# A helical minibinder against the phosphocarrier protein HPr

The most distinctive residue of this site is a histidine, the one on which HPr proteins carry a phosphoryl group. Beside it lies a largely nonpolar surface formed by two helices. The target is the phosphocarrier protein HPr from a Chloroflexota bacterium, and the binder is a helical miniprotein of 63 residues.

Target sequence: MASIDLTVRNPSGLHARPAARFVQAAGRFSSKITVENLDREGSPSIDAKSILLVMTIGVGKGDRIRITALGDDAEPALEALREAVESGLGEPVGT

Starting binder: MSERERKKALIEEFYERMRKKVKGELAPALAFVYNWLMANVDDFSEEELLELLEAIEEQIRRQ

The two are predicted to dock like this:
């Protein structure tokens, strides 16, 4: 089991199309992947492969998230998700 | 019918289709997404909204 903490920097956070891109990236891997919003009190850790659940944890621009993966491909899964999030999930970052 | 009214109709149709397919904890999550889409309806063109709704439906079908 491995995890990473990331700051989400794209304008829409994990809503709308960025949420779909995040879920699609997570779905490429067989590991069980969960995500939680570290900046939202009481945030559950939810299935990162469910777009409906991902949208419910209220991840906005500037929020920190924890992504946890368990399985044979956990490390490459976390690397792919880190790259997707850091690149902005299809939205510009750093403007 | 205004663009805003057309977009709301698309969200309503999306919700009605998906509520028949999702169960358990996903039903409240779908309701949350519906309310979020309605609250932010002005942030999308009609084309952008259609693309987003299709992407959500595709991800649900793959589950």
């Amino acid at each position: 089991m491995a995890s990473i903490d990331l700051t989400v920097r794209n304008p829409s956070g994990l809503h709308a199309r960025p949420a779909a891109r995040f879920v699609q990236a997570a779905g490429r891997f067989s590991s069980k992947i969960t995500v939680e919003n570290l900046d939202r009190e009481g945030s559950p850790s939810i299935d990162a492969k469910s777009i409906l659940l991902v949208m419910t944890i209220g991840v906005g621009k500037g929020d920190r998230i924890r992504i946890t993966a368990l399985g044979d491909d956990a490390e490459p899964a976390l690397e792919a998700l880190r790259e997707a999030v850091e690149s902005g999930l299809g939205e510009p970052v750093g403007t | 019918m205004s663009e805003r009214e057309r977009k709301k109709a698309l969200i309503e149709e999306f919700y009605e289709r998906m509520r028949k397919k999702v169960k358990g904890e996903l039903a409240p999550a779908l309701a949350f997404v519906y309310n979020w889409l309605m609250a932010n309806v002005d942030d999308f063109s009609e084309e952008e909204l259609l693309e987003l709704l299709e992407a959500i439906e595709e991800q649900i079908r793959r589950q």

All structures here are predicted, and every verdict on binding is computed from their interfaces rather than measured. Each step mutates the best design so far, called the incumbent, and is judged against it.

## Helix 2 and the C-terminus

Step 1 combines L26Q, A29L, F32L and Q63L. On the binder's second helix, Leu26 touches target Leu53, Ala29 touches target Leu52, and Phe32 rests on target Met55 and Thr56. The terminal Gln63 hydrogen-bonds to the backbone of target Lys49. Predicted binding suffers greatly. No reliable complex emerges, and with all four positions disturbed together, none can be singled out.

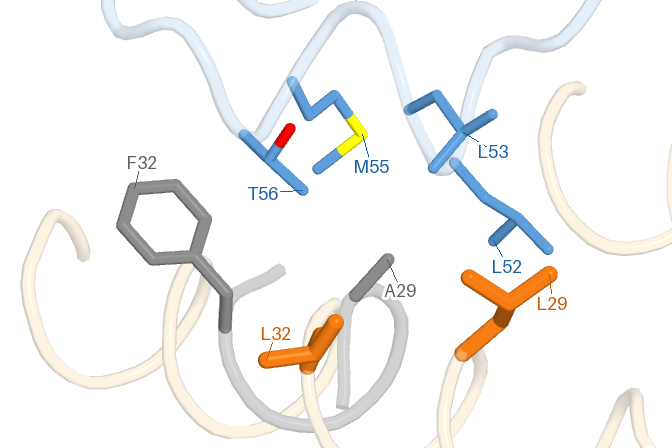
A29L and F32L near target Leu52, Leu53, Met55 and Thr56, with old side chains in gray, new ones in orange and target residues in blue. Only one of the repeated predictions is pictured each time, with dashes for its possible hydrogen bonds; a bond that most other predictions lack is treated as absent in the text.

Step 2 makes R19K, A27P, W36F and A55L. Binder Trp36 covers target His15, Ala16 and Met55, Ala55 grazes target Ala20, and the other two positions have no lasting contact. The predicted affinity trails the incumbent's by a wide margin, and the binder cannot be placed with confidence. A smaller ring or a proline within a helix could be responsible, but the step does not separate the causes.

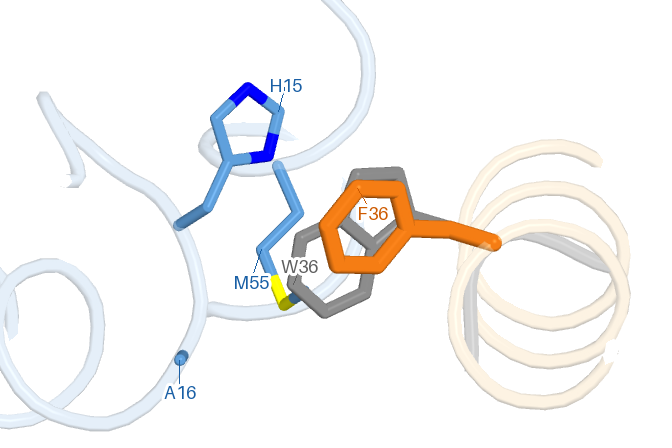
W36F, overlaid on the incumbent's pose, with target His15, Ala16 and Met55.

Step 3 tests Q63K alone, replacing the glutamine that lies against target Ser50 and bonds to the Lys49 backbone. This presumably makes the binder inferior to the incumbent. The lysine gives up both contacts for a salt bridge with target Asp47. An exposed ion pair at a chain end is probably poor compensation, since water competes for both charges.

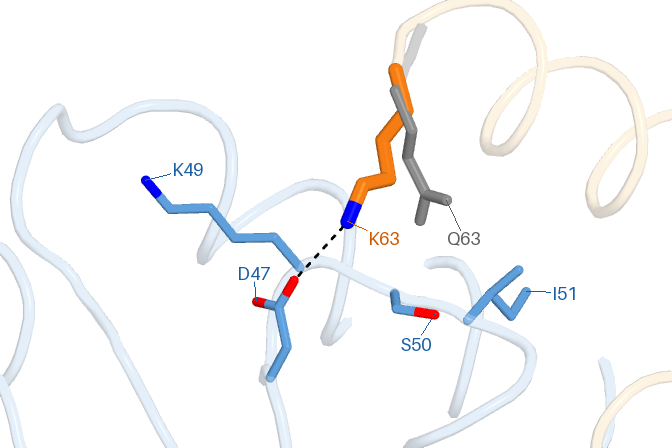
Q63K with target Asp47, Lys49, Ser50 and Ile51.

## Helix 3 and the region around His15

Step 4 introduces I56Y on the binder's third helix, where the isoleucine touches only target Ile51. Predicted binding improves greatly, and the variant becomes the incumbent. The tyrosine spreads over target Ala16, Ala20, Ile51 and Met55 and hydrogen-bonds to the Ala16 backbone. Binder Gln59 also gains a bond to the backbone of target Ala20, and binder Val22 reaches target Leu52. In this pose, the ring seems to fill space that isoleucine leaves open, while its hydroxyl finds a polar partner.

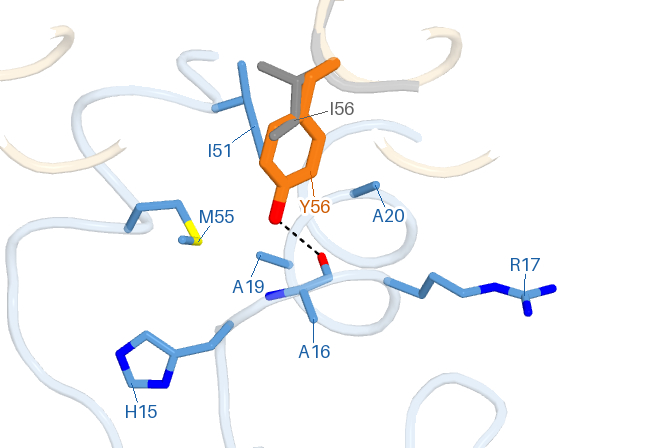
I56Y among target Ala16, Ala20, Ile51 and Met55.

Step 5 combines F32I, W36T, L52W and Q59F. Binder Phe32 and Trp36 share target Met55, binder Leu52 meets target Ala16 and Arg17, and Gln59 contacts target Ala20, Val23 and Ile51. The computed affinity falls far short of the incumbent's, with no trustworthy pose. Two aromatic rings are removed and two added elsewhere, which may reshape the binding face too much.

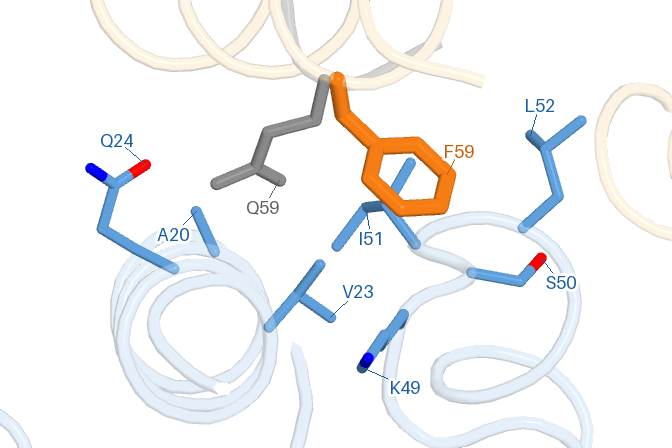
Q59F, overlaid on the incumbent's pose, with target Ala20, Val23, Gln24 and Ile51.

Step 6 makes W36D, at the tryptophan now lying against target His15 and Met55. The binder is expected to be far inferior to the incumbent. Aspartate loses His15 and only brushes Met55, and binder Tyr56 leaves target Ala20, although binder Glu51 gains a salt bridge with target Arg17. A short, charged side chain evidently cannot replace the broad cover of the indole ring.

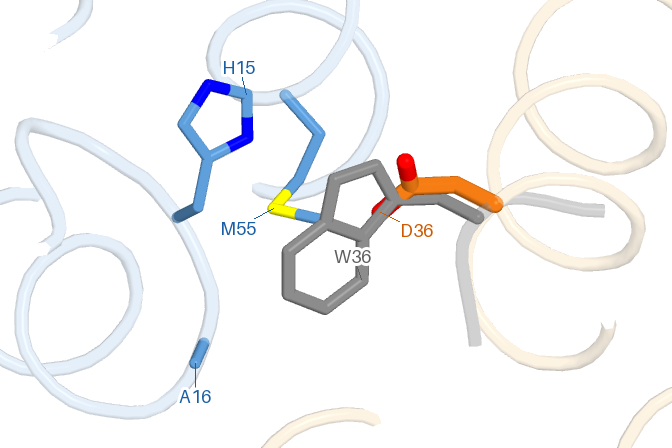
W36D with target His15, Ala16 and Met55.

Step 7 makes A55M, at a binder alanine that has no consistent contact in the incumbent. Modelled binding improves, and the mutation is carried forward. The methionine reaches target Arg17 and Ala20, and the salt bridge from binder Glu51 to Arg17 appears again. A long, flexible, nonpolar side chain probably bridges a gap that alanine cannot span.

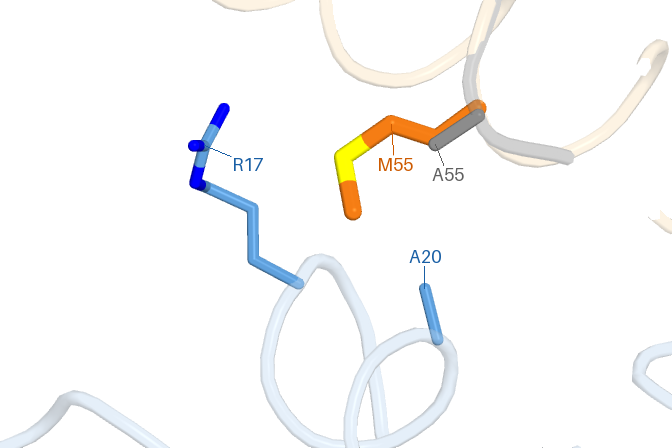
A55M with target Arg17 and Ala20.

## The surface around target Ser50 and Leu52

Step 8 combines E25Q, A29L, V33I and E51N. Binder Ala29 and Val33 both touch target Leu52, Val33 also meets target Met55, Glu51 pairs with target Arg17, and Glu25 has no regular partner. The predicted affinity is far below the incumbent's, and no dependable pose is found. Crowding around target Leu52 is plausible, and A29L recurs from step 1, but it is not isolated in either case.

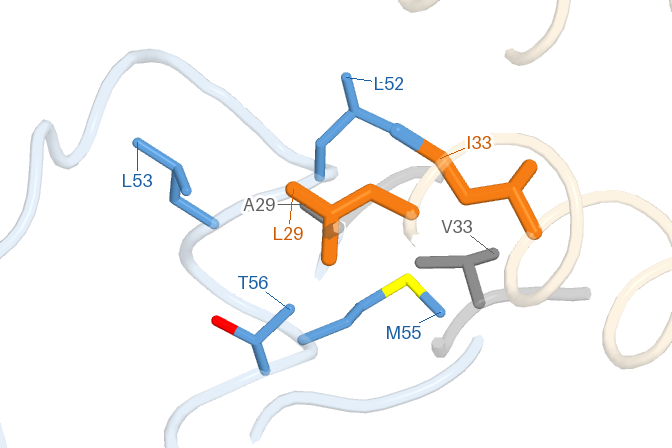
A29L and V33I with target Leu52, Leu53, Met55 and Thr56.

Step 9 makes K23R, E48D, Y56I and Q59E. Binder Lys23 and Glu48 make no sustained contact, while Tyr56 and Gln59 bond to the backbones of target Ala16 and Ala20, respectively. The set presumably makes the binder superior, and all four mutations pass into the new incumbent.

The pose shifts. Binder Glu59 now hydrogen-bonds to target Ser50 and to the backbone of target Ile51 and Leu52. These two residues begin a helix, where unpaired backbone amides suit a carboxylate. The restored Ile56 touches the same pair, Asp48 lies against target Arg17, and Arg23 stays off the interface. Binder Leu52 gains target Ile51 and Met55, while the Glu51 salt bridge disappears. The glutamate is an attractive explanation, though it cannot be credited alone. The tyrosine's earlier advantage may belong to the earlier pose.

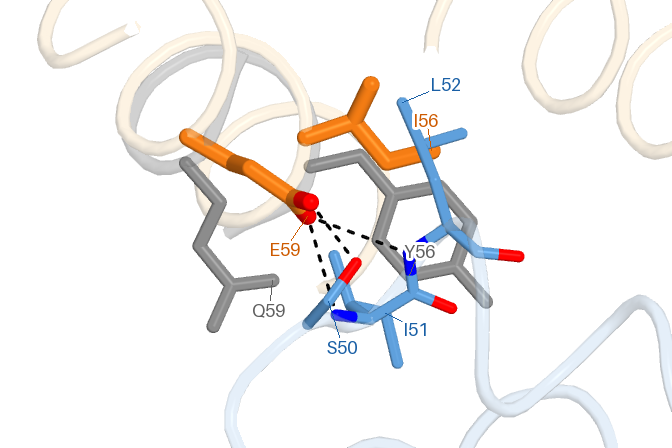
Q59E and Y56I with target Ser50, Ile51 and Leu52, the earlier binder overlaid on the variant's pose.

Step 10 tests M55Q. In the shifted pose, the binder's methionine lies across target Ala20, Val23, Gln24 and Ile51. Predicted binding suffers. Glutamine hydrogen-bonds to Gln24 and the Ala20 backbone, and the Glu51 salt bridge returns, but this position loses Val23 and Ile51. The nonpolar contact appears to be worth more than the added polar bonds.

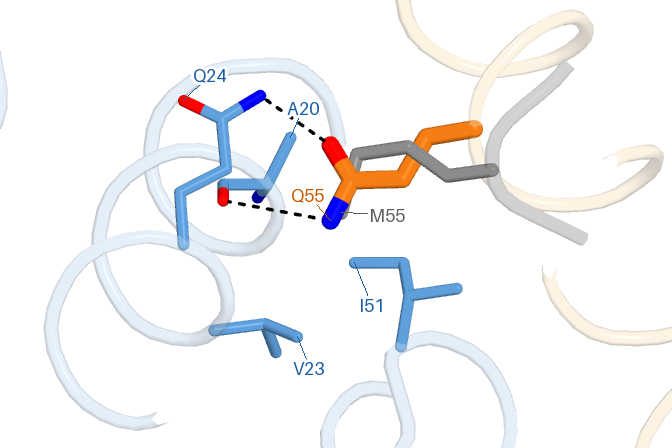
M55Q with target Ala20, Val23, Gln24 and Ile51.

Step 11 combines E25I, L26M, F32Y and E59D. Binder Glu25 skims target Leu53, Leu26 touches target Leu52 and Leu53, Phe32 rests on target Thr56, and Glu59 holds the site around target Ser50. The computed affinity trails the incumbent's. Most contacts survive, including the hydrogen bonds from position 59, and Ile25 settles against Leu53. However, Asp59 and binder Ile60 no longer pack against target Leu52. Looser packing there may explain the decline, whichever mutation causes it.

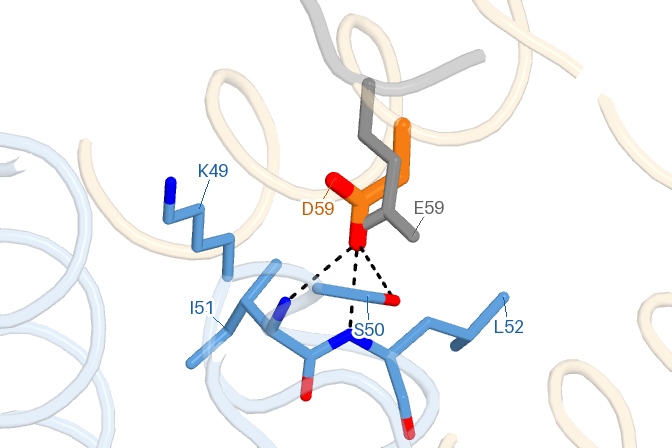
E59D with target Lys49, Ser50, Ile51 and Leu52.

Step 12 makes L30E, V33A, L52V and I56V. Binder Leu30, Val33 and Ile56 all contact target Leu52, while the binder's own Leu52 covers target Ala16, Ile51 and Met55. The variant is expected to be far inferior to the incumbent. Glu30 disengages, Ala33 and Val52 retain only marginal contact, and Val56 keeps target Leu52 alone. Binder Leu26 and Ala29 lose their contacts too. Shrinking three side chains and charging a fourth probably hollows out the nonpolar center.

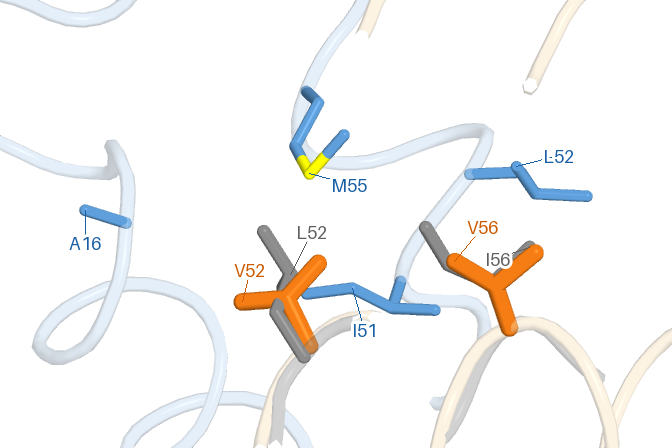
L52V and I56V with target Ala16, Ile51, Leu52 and Met55.

Step 13 tests L26I, at the binder leucine that spans target Leu52 and Leu53. Modelled binding suffers. Isoleucine loses Leu53 and scarcely reaches Leu52, from which binder Ile60 also withdraws. The two isomers have similar volume, so shape is the likely cause: isoleucine branches closer to the backbone.

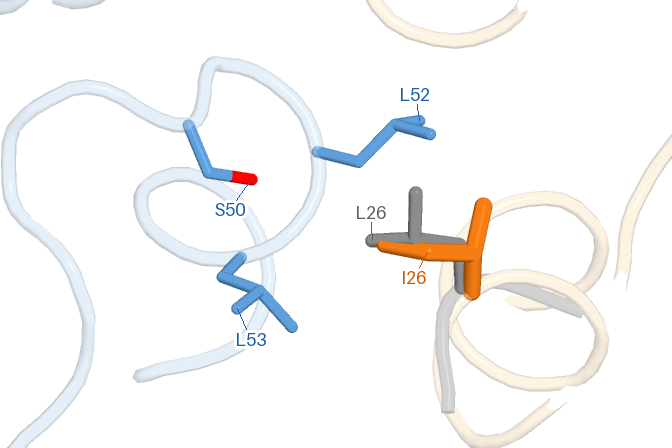
L26I with target Ser50, Leu52 and Leu53.

## The flanks at target Gln24 and Thr56

Step 14 makes M55Y, again replacing the binder methionine that covers target Ala20, Val23, Gln24 and Ile51. The predicted affinity lies far below the incumbent's. Like glutamine, tyrosine keeps Ala20 and bonds to Gln24 but loses Val23 and Ile51. Binder Trp36 also leaves target Ala16. The rigid ring seems unable to follow the surface as methionine does, and the Glu51 salt bridge, present once more, does not make up for it.

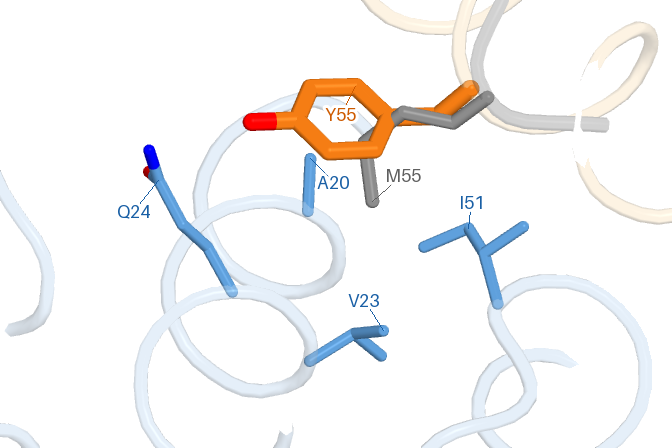
M55Y with target Ala20, Val23, Gln24 and Ile51.

Step 15 tests F32Q, where the binder's phenylalanine touches only target Thr56. This presumably leaves the binder on par with the incumbent, which is retained. Glutamine keeps the contact and adds a hydrogen bond to the Thr56 backbone. At this rim position, a polar bond can apparently stand in for an aromatic ring.

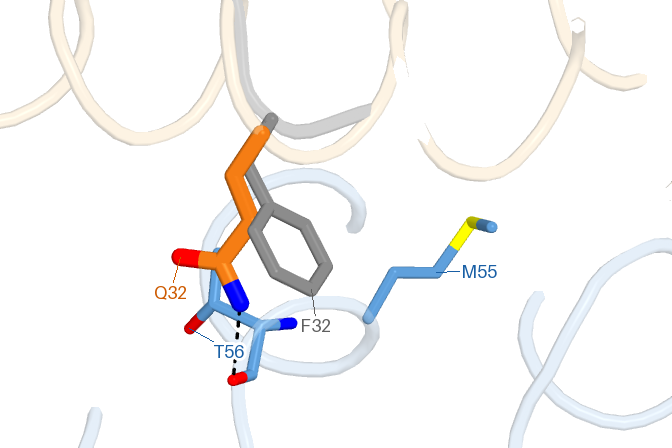
F32Q with target Met55 and Thr56.

## Packing against the target's Ile51 and Leu52

Step 16 makes A29F, at the binder alanine that sits against target Leu52. Predicted binding suffers severely, and no credible complex is obtained. Because the mutation stands alone, the loss belongs to this position, which probably has no room for a ring.

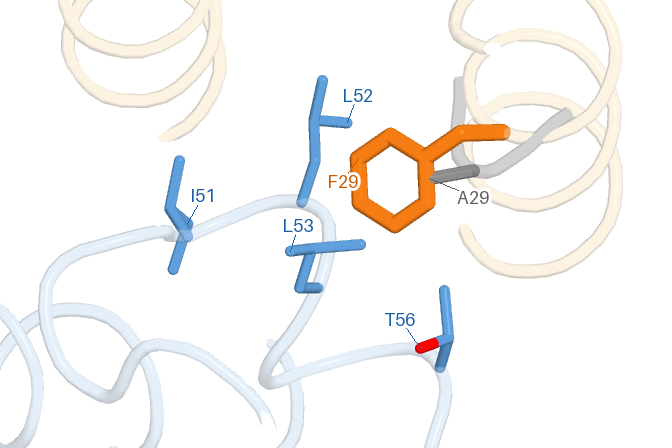
A29F, overlaid on the incumbent's pose, with target Ile51, Leu52, Leu53 and Thr56.

Step 17 combines L30H, W36E, D48R and L52W. Binder Leu30 touches target Leu52, Trp36 covers target His15, Ala16 and Met55, Asp48 adjoins target Arg17, and binder Leu52 meets target Ala16, Ile51 and Met55. The computed affinity trails the incumbent's badly, and the pose is unresolved. An acid at position 36 recalls step 6, but charge repulsion near Arg17 or crowding by the new tryptophan could also contribute.

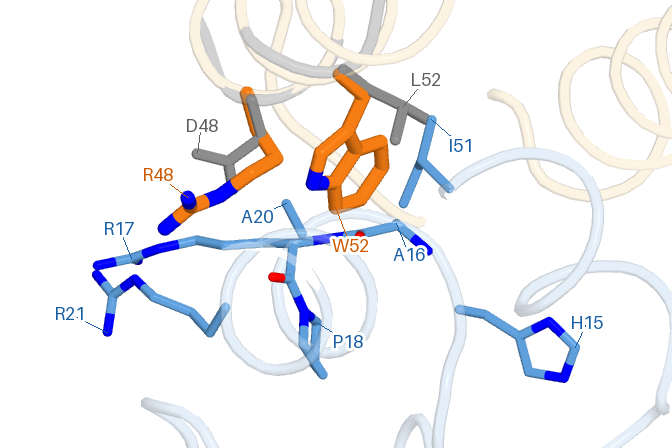
L52W and D48R, overlaid on the incumbent's pose, with target His15, Ala16, Arg17 and Ile51.

Step 18 tests A29M, replacing the binder's small contact with target Leu52 by a flexible chain. The binder is expected to be far inferior to the incumbent. Methionine lies against target Leu53 and Thr56 instead, while binder Leu26 loses both target leucines and binder Leu30 loses Leu52. Together with the phenylalanine and both leucine-containing variants, this suggests that alanine's small size lets its neighbors close in.

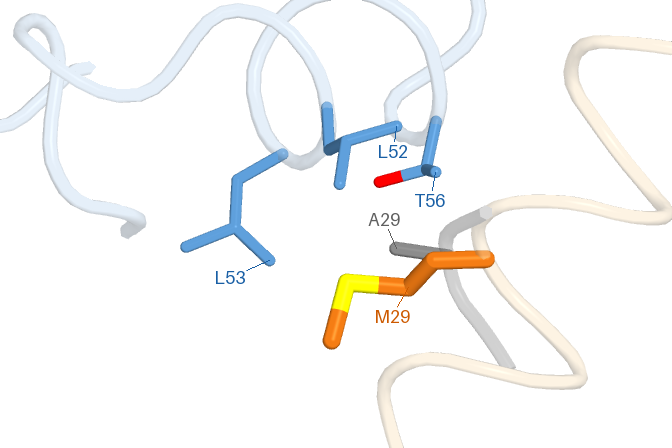
A29M with target Leu52, Leu53 and Thr56.

Step 19 makes I56V, shortening the binder isoleucine that touches target Ile51 and Leu52. Predicted binding is essentially unaffected, and the incumbent stays. Valine keeps Leu52 but loses Ile51, and binder Phe32 regains target Met55. This tolerance suggests that the loss in step 12 comes mainly from its other mutations.

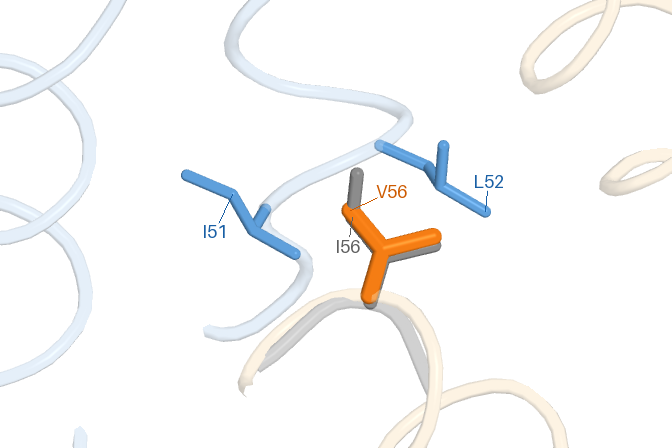
I56V with target Ile51 and Leu52.

## What HPr wants from a binder

The best design overall is that of step 9, with a confidently modelled interface and predicted binding far better than the start's. It carries K23R, E48D, A55M and Q59E, position 56 having returned to isoleucine.

Final binder: MSERERKKALIEEFYERMRKKVRGELAPALAFVYNWLMANVDDFSEEDLLELLEMIEEEIRRQ

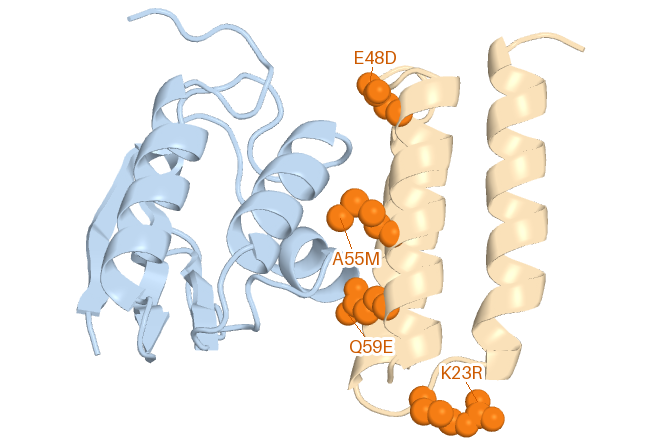
The final complex, with the target in pale blue, the binder in pale orange and side chains that differ from the start as orange spheres.

The predictions favor a close nonpolar enclosure of target Leu52, formed by binder Leu26, Ala29, Leu30, Val33, Ile56 and Ile60. Position 29 does best small, position 26 prefers leucine to isoleucine, and position 56 accepts valine in the final pose. Beside this enclosure, they favor tryptophan at position 36 over target His15, Ala16 and Met55, and a flexible methionine at position 55 reaching target Val23 and Ile51. Leucine at binder position 52 and glutamate at 59, which bonds to target Ser50 and the adjoining backbone, complete the favored arrangement, although neither is tested alone. Position 32 accepts phenylalanine or glutamine, and position 63 prefers glutamine to lysine in the starting pose.

The changes to avoid, according to the models, are bulk at position 29, an acid at 36, a polar or aromatic replacement at 55, and the shrinking of several central side chains together. An added salt bridge or hydrogen bond is not predicted to repay the loss of well-fitted nonpolar contact at the center of this site.